# A nanobody against an acetyltransferase family protein

The target was an acetyltransferase family protein from Alphaproteobacteria, possibly a single domain of it. Its binding site combined a stretch of β-strand, an adjacent helix face and a nearby loop.

Target sequence: MFTAESDNQEILGFVIGKLMPALEVYNPGGLTLMIDDFCVQSENLWQSVGAKLIEETKAAAKARGATQILIVCGAHDHPKRKFLSEQNLQVASEWFVGGIA

Starting nanobody: DVQLVESGGGLVQAGGSLRVSCAASGRTSEIEALGWFRQAPGKEREFVAAINIFLDKIYYADSVKGRFTISRDSAKNTVYLQMNSLKPEDTAVYYCAADDRVSVDLVRNKGFYEYWGQGTQVTVSS

This is the structural model for those sequences.
């Protein structure tokens, strides 16, 4: 009883994504659900709210023909990174940033 | 881009019914969420009803459950809100909203939607 019943009072977590054309650079490839926003209200909610959100999102994407999921995670979001690694997901790429002086 | 145009607003007596429509044009095949929101004078725009196309689910605000029905006709690219048992408290400008992103949980949130119509006035008299 997390996101649906809490939406009248409080949002405990959310997902925002886009169904993308087949993205073959990664394994397994194919039609991809790209999630660029995946957050929970506090880190202790990853295993409950986060797990429910990712399972529901994957099931809906699969029903639409997706075979791959791609999730953005900030480099310093250690609780999220830990959670994602426990969801049978691997780091696919990293973004490096620096100033131009 | 997606353009949305509402129509069907008007004046109706309490207890009556009214159907408002929202015609969508542009890149309508990519729409993944559709919603109805309303705004009374001096109040924040509030959620009324939504279709989460991604999840194939429909949602209603508690204040309208059992009285309002959201539906759509994909062939006409039109979304409807059938409003029955209308109350003076339903008086507002009704806005149609759409987004081409998927979400499990944000389709009831006005901040999720990128595309909006201009609104149609519904006035319910005592």

Residues were numbered sequentially along each chain, not by an antibody scheme. All structures and effects on binding described here were predicted by computation, and none was measured.

In the starting model, the binder's CDR3 lay along target residues Phe14 to Lys18. CDR2 rested against the helix carrying the target's Glu56, Thr57, Ala60 and Ala61, and CDR1 reached target Arg64. Each step was compared with the parent sequence, meaning the best design up to that point.

## The strand and its neighbouring helix

The first step, V102K in CDR3, was predicted to destabilize the complex severely. Binder Val102 had packed against target Gly17 and shared a backbone hydrogen bond with it, whereas the lysine variant could not be placed on the target with confidence. Valine is compact and favors strand geometry, so a long, charged replacement may have fitted poorly, though without a reliable structure this remained a guess. Val102 was kept.

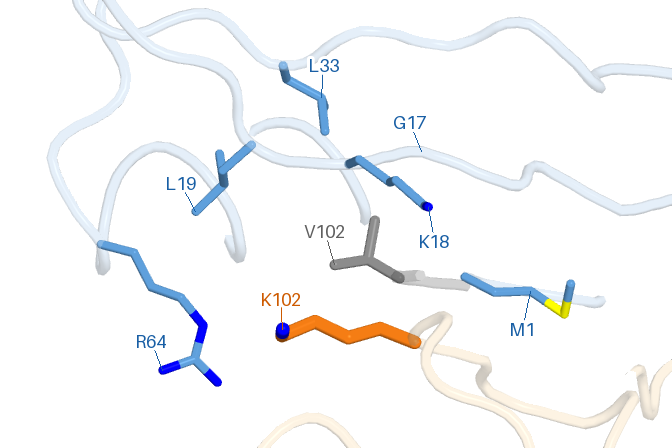
V102K near target Gly17, Lys18 and Leu19, with the old side chain in gray, the new one in orange and target residues in blue. Throughout, dashed lines are the polar contacts of just the one model drawn; the text counts only contacts that most of the models share.

Next came F54Y in CDR2, which was expected to reduce affinity. Binder Phe54 had sat against the target's Leu19, Thr57, Ala60 and Ala61. Tyrosine preserved that packing and added hydrogen bonds to the backbone of Thr57 and Ala61, while binder Val104 lost contact with target Glu56. The new bonds may not have repaid the cost of burying a hydroxyl in a largely nonpolar patch, and the swap was dropped.

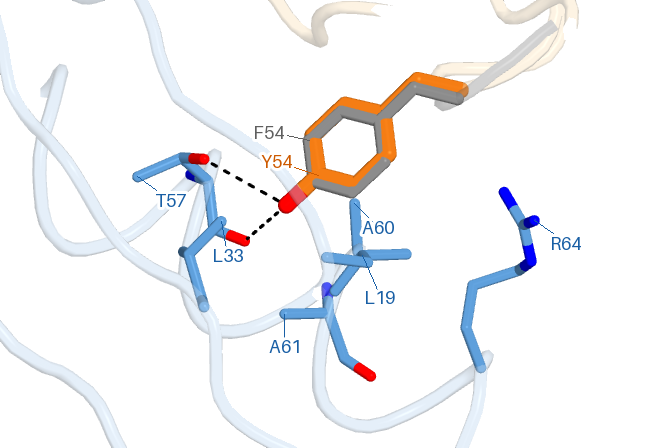
F54Y among target Leu19, Leu33, Thr57, Ala60, Ala61 and Arg64.

R101L was predicted to destabilize the complex. The binder's arginine had leaned on target Ile16, and leucine touched both Ile16 and Lys18, but binder Phe112 came away from Ile16. The extra nonpolar contact may therefore have come at a neighbour's expense. Arg101 stayed.

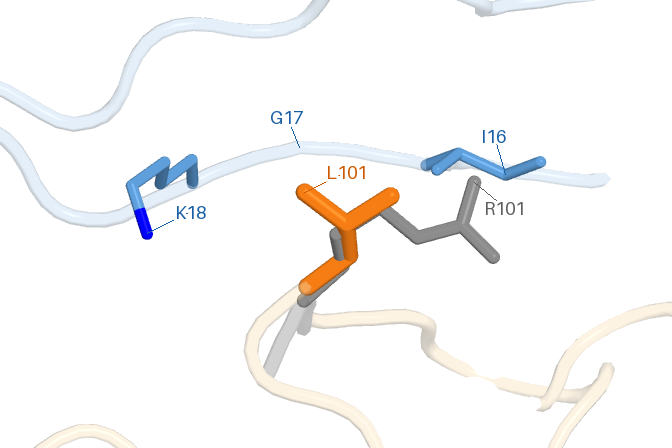
R101L beside target Ile16, Gly17 and Lys18.

The paired CDR3 swaps S103L and L106Y were expected to reduce affinity sharply. Binder position 103 traded a hydrogen bond to the backbone of target Val15 for packing on Ile16. Position 106 kept target Phe14 but exchanged Ile16 for Ile11. Binder Val104 gained a backbone hydrogen bond with Val15, while binder Asp105 left Phe14 and approached the like-charged target Glu56. This step alone could not assign the loss to either swap, and neither was carried forward.

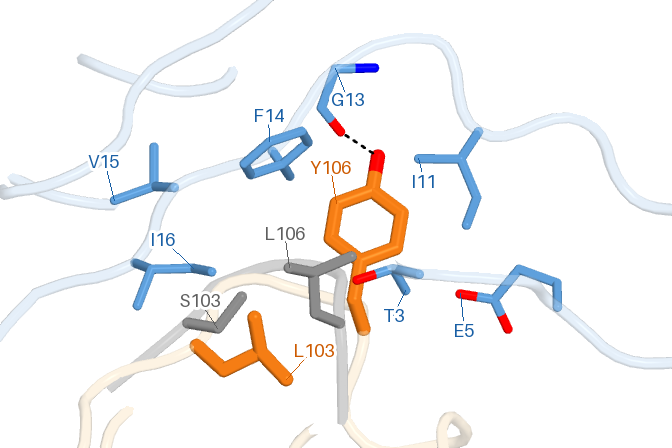
S103L and L106Y with target Ile11, Phe14, Val15 and Ile16.

With D105E, the design was expected to gain affinity. Binder Asp105 had packed on target Phe14 and hydrogen-bonded to the backbone of Val15. Glutamate retained only the packing, and binder Val104 lost its contact with target Glu56. These changes did not explain the gain, although a longer side chain may have given the carboxylate more room to reach water. The variant became the parent sequence.

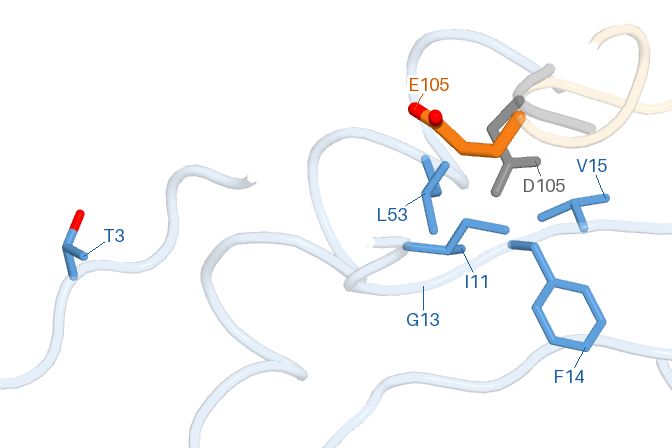
D105E near target Ile11, Gly13, Phe14, Val15 and Leu53.

## Around target Arg64 and Ile16

Together, E32W in CDR1 and K57R in CDR2 were predicted to stabilize the complex. Binder Glu32 had formed a salt bridge with target Arg64; tryptophan instead packed against Arg64 and Leu19, a plausible setting for a broad ring that can cover both an arginine and a hydrocarbon side chain. Binder Arg57 maintained the salt bridge that lysine had made with target Glu56. The backbones of binder Ile53 and Phe54 also gained hydrogen bonds to Arg64. The credit could not be divided, and both swaps entered the parent sequence.

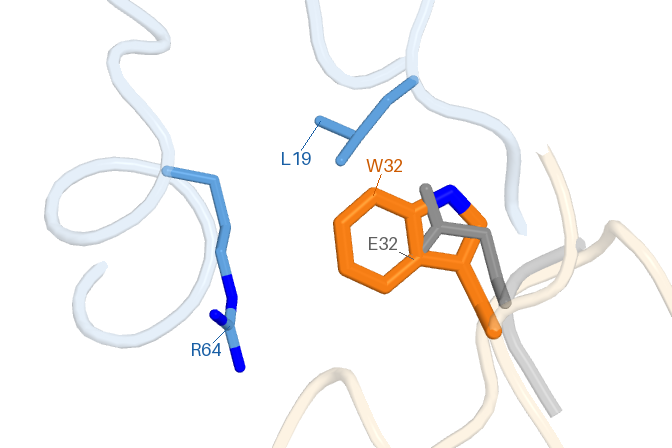
E32W beside target Leu19 and Arg64.

Combining I58H with F112L was predicted to destabilize the complex markedly. Binder position 58 had no persistent contact with the target before or after. Binder Phe112 had packed on target Ile16, which the smaller leucine no longer held, although binder Arg101 and Val104 picked up target Lys18 and Val15, respectively. Uncovering Ile16 was one possible cause, but an effect of histidine on the shape of CDR2 was another. Both swaps were discarded.

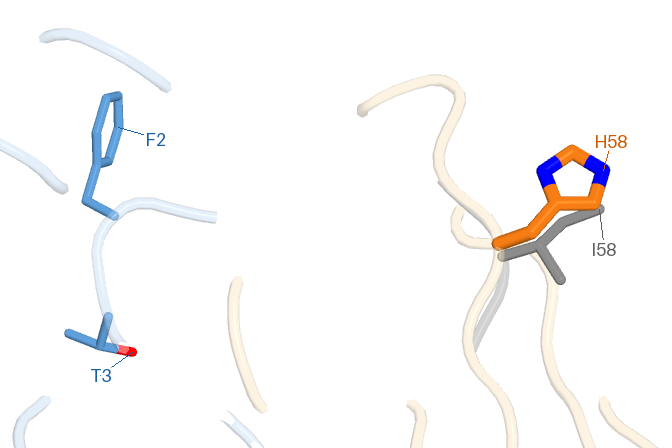
I58H near target Phe2 and Thr3.

S103L, now made alone, was expected to enhance affinity. The binder's serine again gave up its hydrogen bond to the backbone of target Val15, and leucine packed on Ile16. Around it, binder Val104 moved from target Leu53 to Val15, and binder Glu105 drew near target Glu56. Binder Arg101 lost Ile16, and binder Phe54 lost target Thr57. Nonpolar cover for Ile16 seemed to outweigh these costs, and Leu103 joined the parent sequence. This pointed to L106Y as the likelier problem in the earlier pair, though the background had since changed.

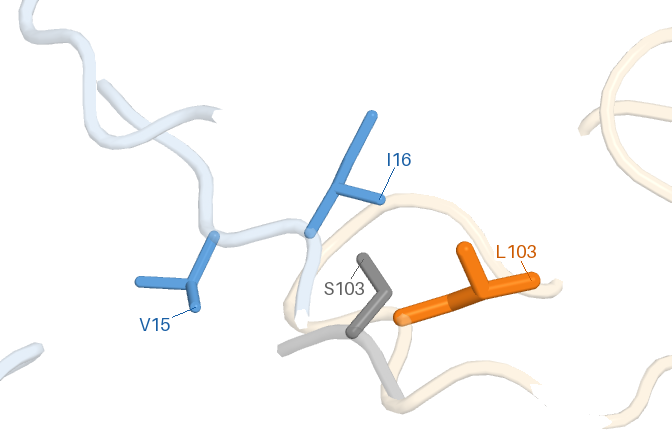
S103L next to target Val15 and Ile16.

The swap F54L was expected to reduce affinity. By now the ring of binder Phe54 spanned target Leu19, Leu33, Ala60, Ala61 and Arg64. Leucine packed only on Ala60, with the backbone hydrogen bond to Arg64 intact, and new contacts from binder Arg101 to target Ile16 and Lys18 did not compensate. Hydrophobicity apparently was not enough without the ring's reach, so phenylalanine remained.

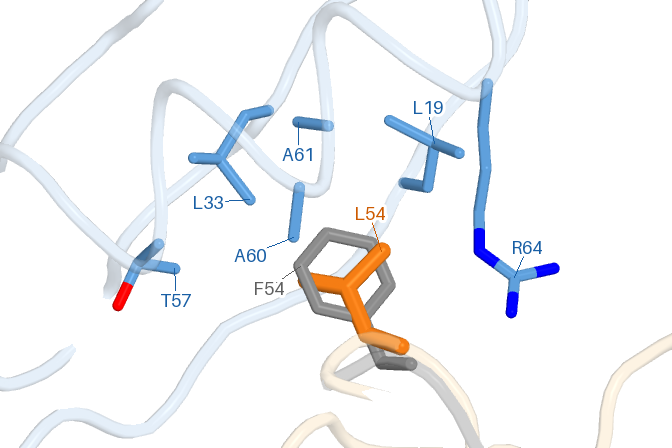
F54L with target Leu19, Leu33, Ala60, Ala61 and Arg64.

## The target loop and the CDR2 surface

R108K left predicted affinity essentially unchanged. In the parent sequence, binder Arg108 packed against target Glu5, formed a salt bridge with it and hydrogen-bonded to its backbone. Lysine made no lasting contact. Those interactions may have been worth little because water competes well for charged groups on a loop. With nothing gained, Arg108 was retained.

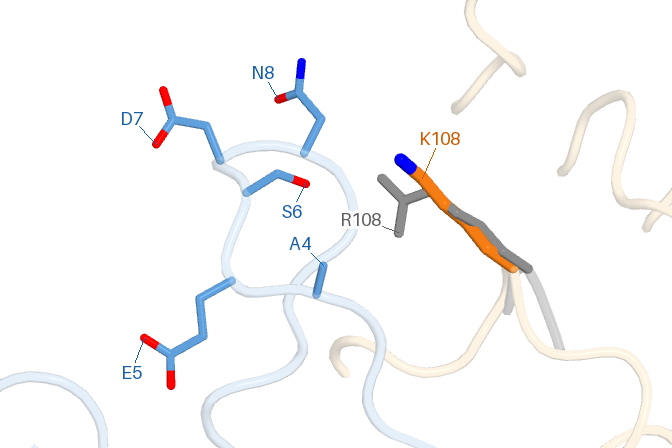
R108K by the target segment from Ala4 to Asn8, including Glu5.

For L106G, the prediction was a large destabilization of the complex. Binder Leu106 had bridged target Phe14 and Ile16, while glycine only grazed Ile11. Contacts gained elsewhere, including binder Arg101 on Ile16 and binder Val104 on target Thr57, did not make up the difference. Removing the side chain probably exposed a hydrophobic patch and may also have loosened CDR3. The swap was rejected.

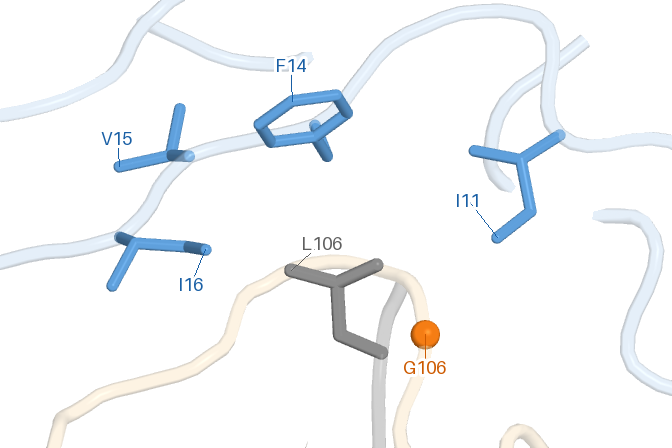
L106G near target Ile11, Phe14, Val15 and Ile16.

F54A was expected to reduce affinity greatly. Alanine kept the backbone hydrogen bond to target Arg64 but none of the ring's packing, and the nanobody shifted on the target. The lost contacts with target Leu19, Leu33 and the helix suggested that binder Phe54 helped fix the orientation of the whole binder. It stayed in place.

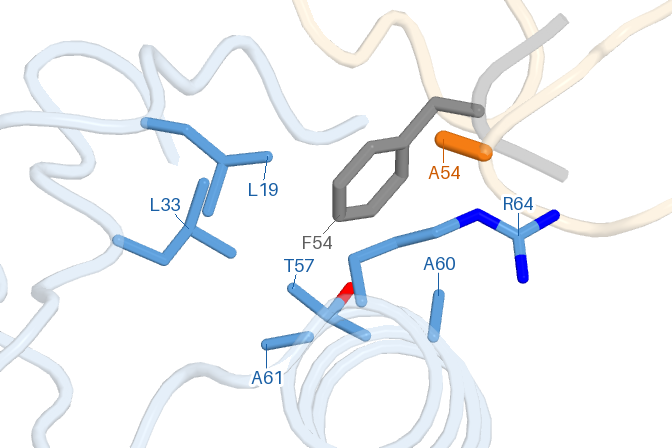
F54A among target Leu19, Leu33, Thr57, Ala60, Ala61 and Arg64.

R57N was predicted neither to stabilize nor to destabilize the complex appreciably. The binder's salt bridge to target Glu56 gave way to a marginal contact, while binder Leu55 settled against that glutamate. Either the bridge contributed little or the new packing offset its loss. The parent sequence was unchanged.

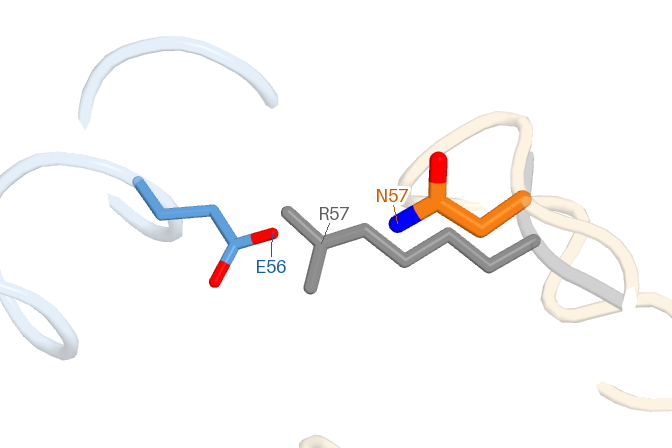
R57N beside target Glu56.

Expected affinity was about the same after I53L. Binder position 53 hydrogen-bonded to target Arg64 through its backbone, which either side chain allowed. Binder Asp56 gained a salt bridge with Arg64, with no evident benefit, and Ile53 was kept.

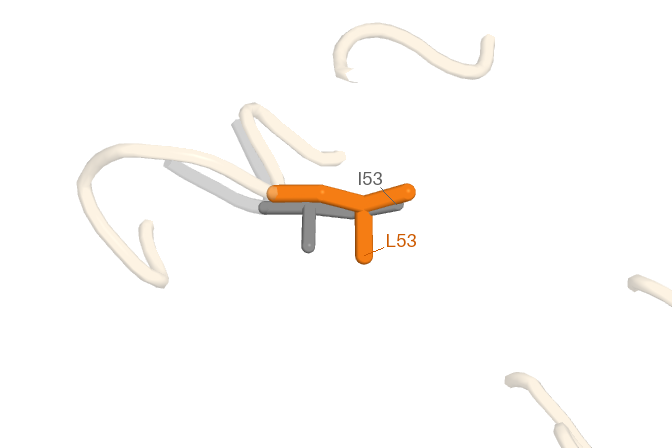
I53L in the binder, with no target residue close enough to be drawn.

## Target Phe14 and the helix face

E105I was predicted to destabilize the complex strongly. Binder Glu105 had packed on target Phe14 while lying close to the like charges of Glu5 and Glu56. Isoleucine removed that apparent repulsion and packed on target Ala4, Glu5 and Phe14, so the contacts did not account for the result. A branched, nonpolar residue may have suited this part of CDR3 less well than a flexible, polar one. Glu105 remained.

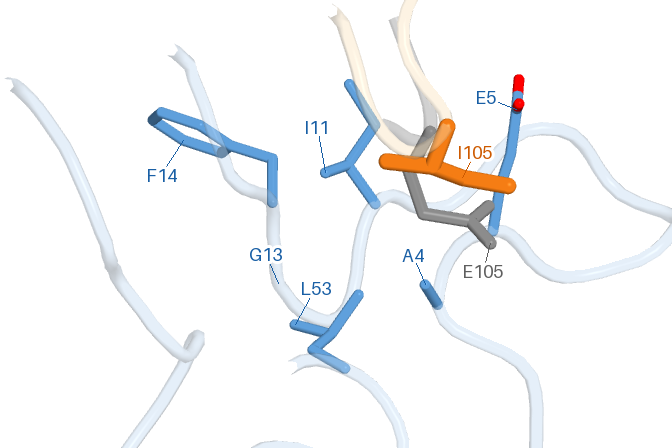
E105I with target Ala4, Glu5, Ile11, Phe14 and Leu53.

A steep reduction in affinity was expected from F54I. The binder's isoleucine retained packing on target Ala60 and Arg64 and the backbone hydrogen bond, but it lost Leu19, Leu33 and Ala61, and the binding orientation shifted. Branching close to the backbone was presumably a poor substitute for a flat ring extending across the patch. The swap was not kept.

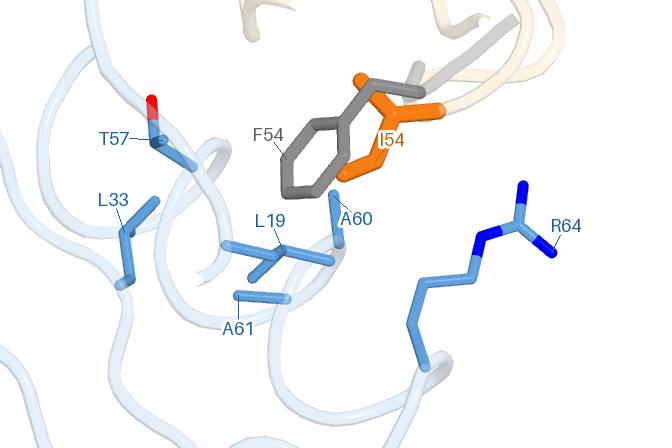
F54I near target Leu19, Leu33, Ala60, Ala61 and Arg64.

R57Q made no clear difference to the predicted stability of the complex. The binder's glutamine replaced the salt bridge to target Glu56 with a hydrogen bond, and binder Leu55 again packed on Glu56. As with asparagine, a positive charge seemed dispensable here, but Arg57 stayed in the absence of any gain.

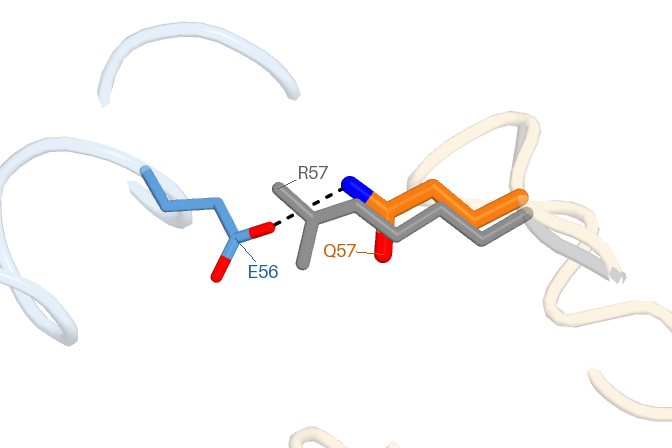
R57Q next to target Glu56.

## What the target asked of a binder

The best design carried E32W, K57R, S103L and D105E. Its interface was modelled with confidence, and it was expected to have much higher affinity than the starting nanobody.

Final sequence: DVQLVESGGGLVQAGGSLRVSCAASGRTSEIWALGWFRQAPGKEREFVAAINIFLDRIYYADSVKGRFTISRDSAKNTVYLQMNSLKPEDTAVYYCAADDRVLVELVRNKGFYEYWGQGTQVTVSS

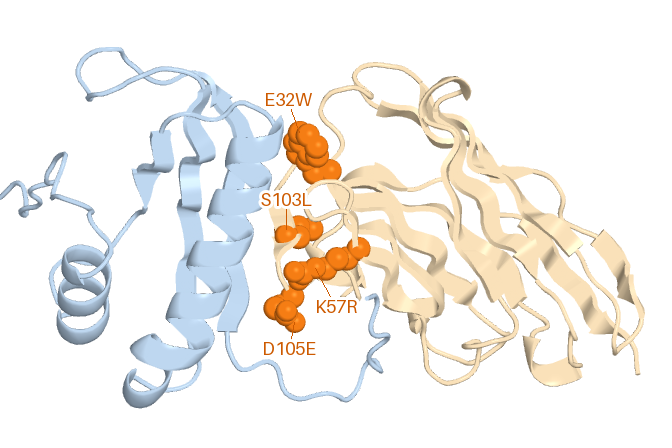
The final complex, with the target in pale blue, the binder in pale orange and the side chains that differ from the start as orange spheres.

The predictions favored two nonpolar anchors. One was binder Phe54, lying across target Leu19, Leu33, Ala60, Ala61 and Arg64, where smaller side chains and an added hydroxyl all fared worse. Binder Trp32 packed alongside it, though its benefit was seen only together with Arg57. The other anchor was CDR3, with Val102 and Val104 pairing their backbones with target Gly17 and Val15, Leu103 covering Ile16, and Leu106 bridging Phe14 and Ile16. Binder Phe112 also touched Ile16 but was never changed alone.

Among the binder's charged positions, the predictions preferred glutamate at 105 and arginine over leucine at 101, while the salt bridges from 57 and 108 could be lost at little cost. They argued against lysine at 102, isoleucine at 105, glycine or probably tyrosine at 106, and any tested replacement of the phenylalanine at 54.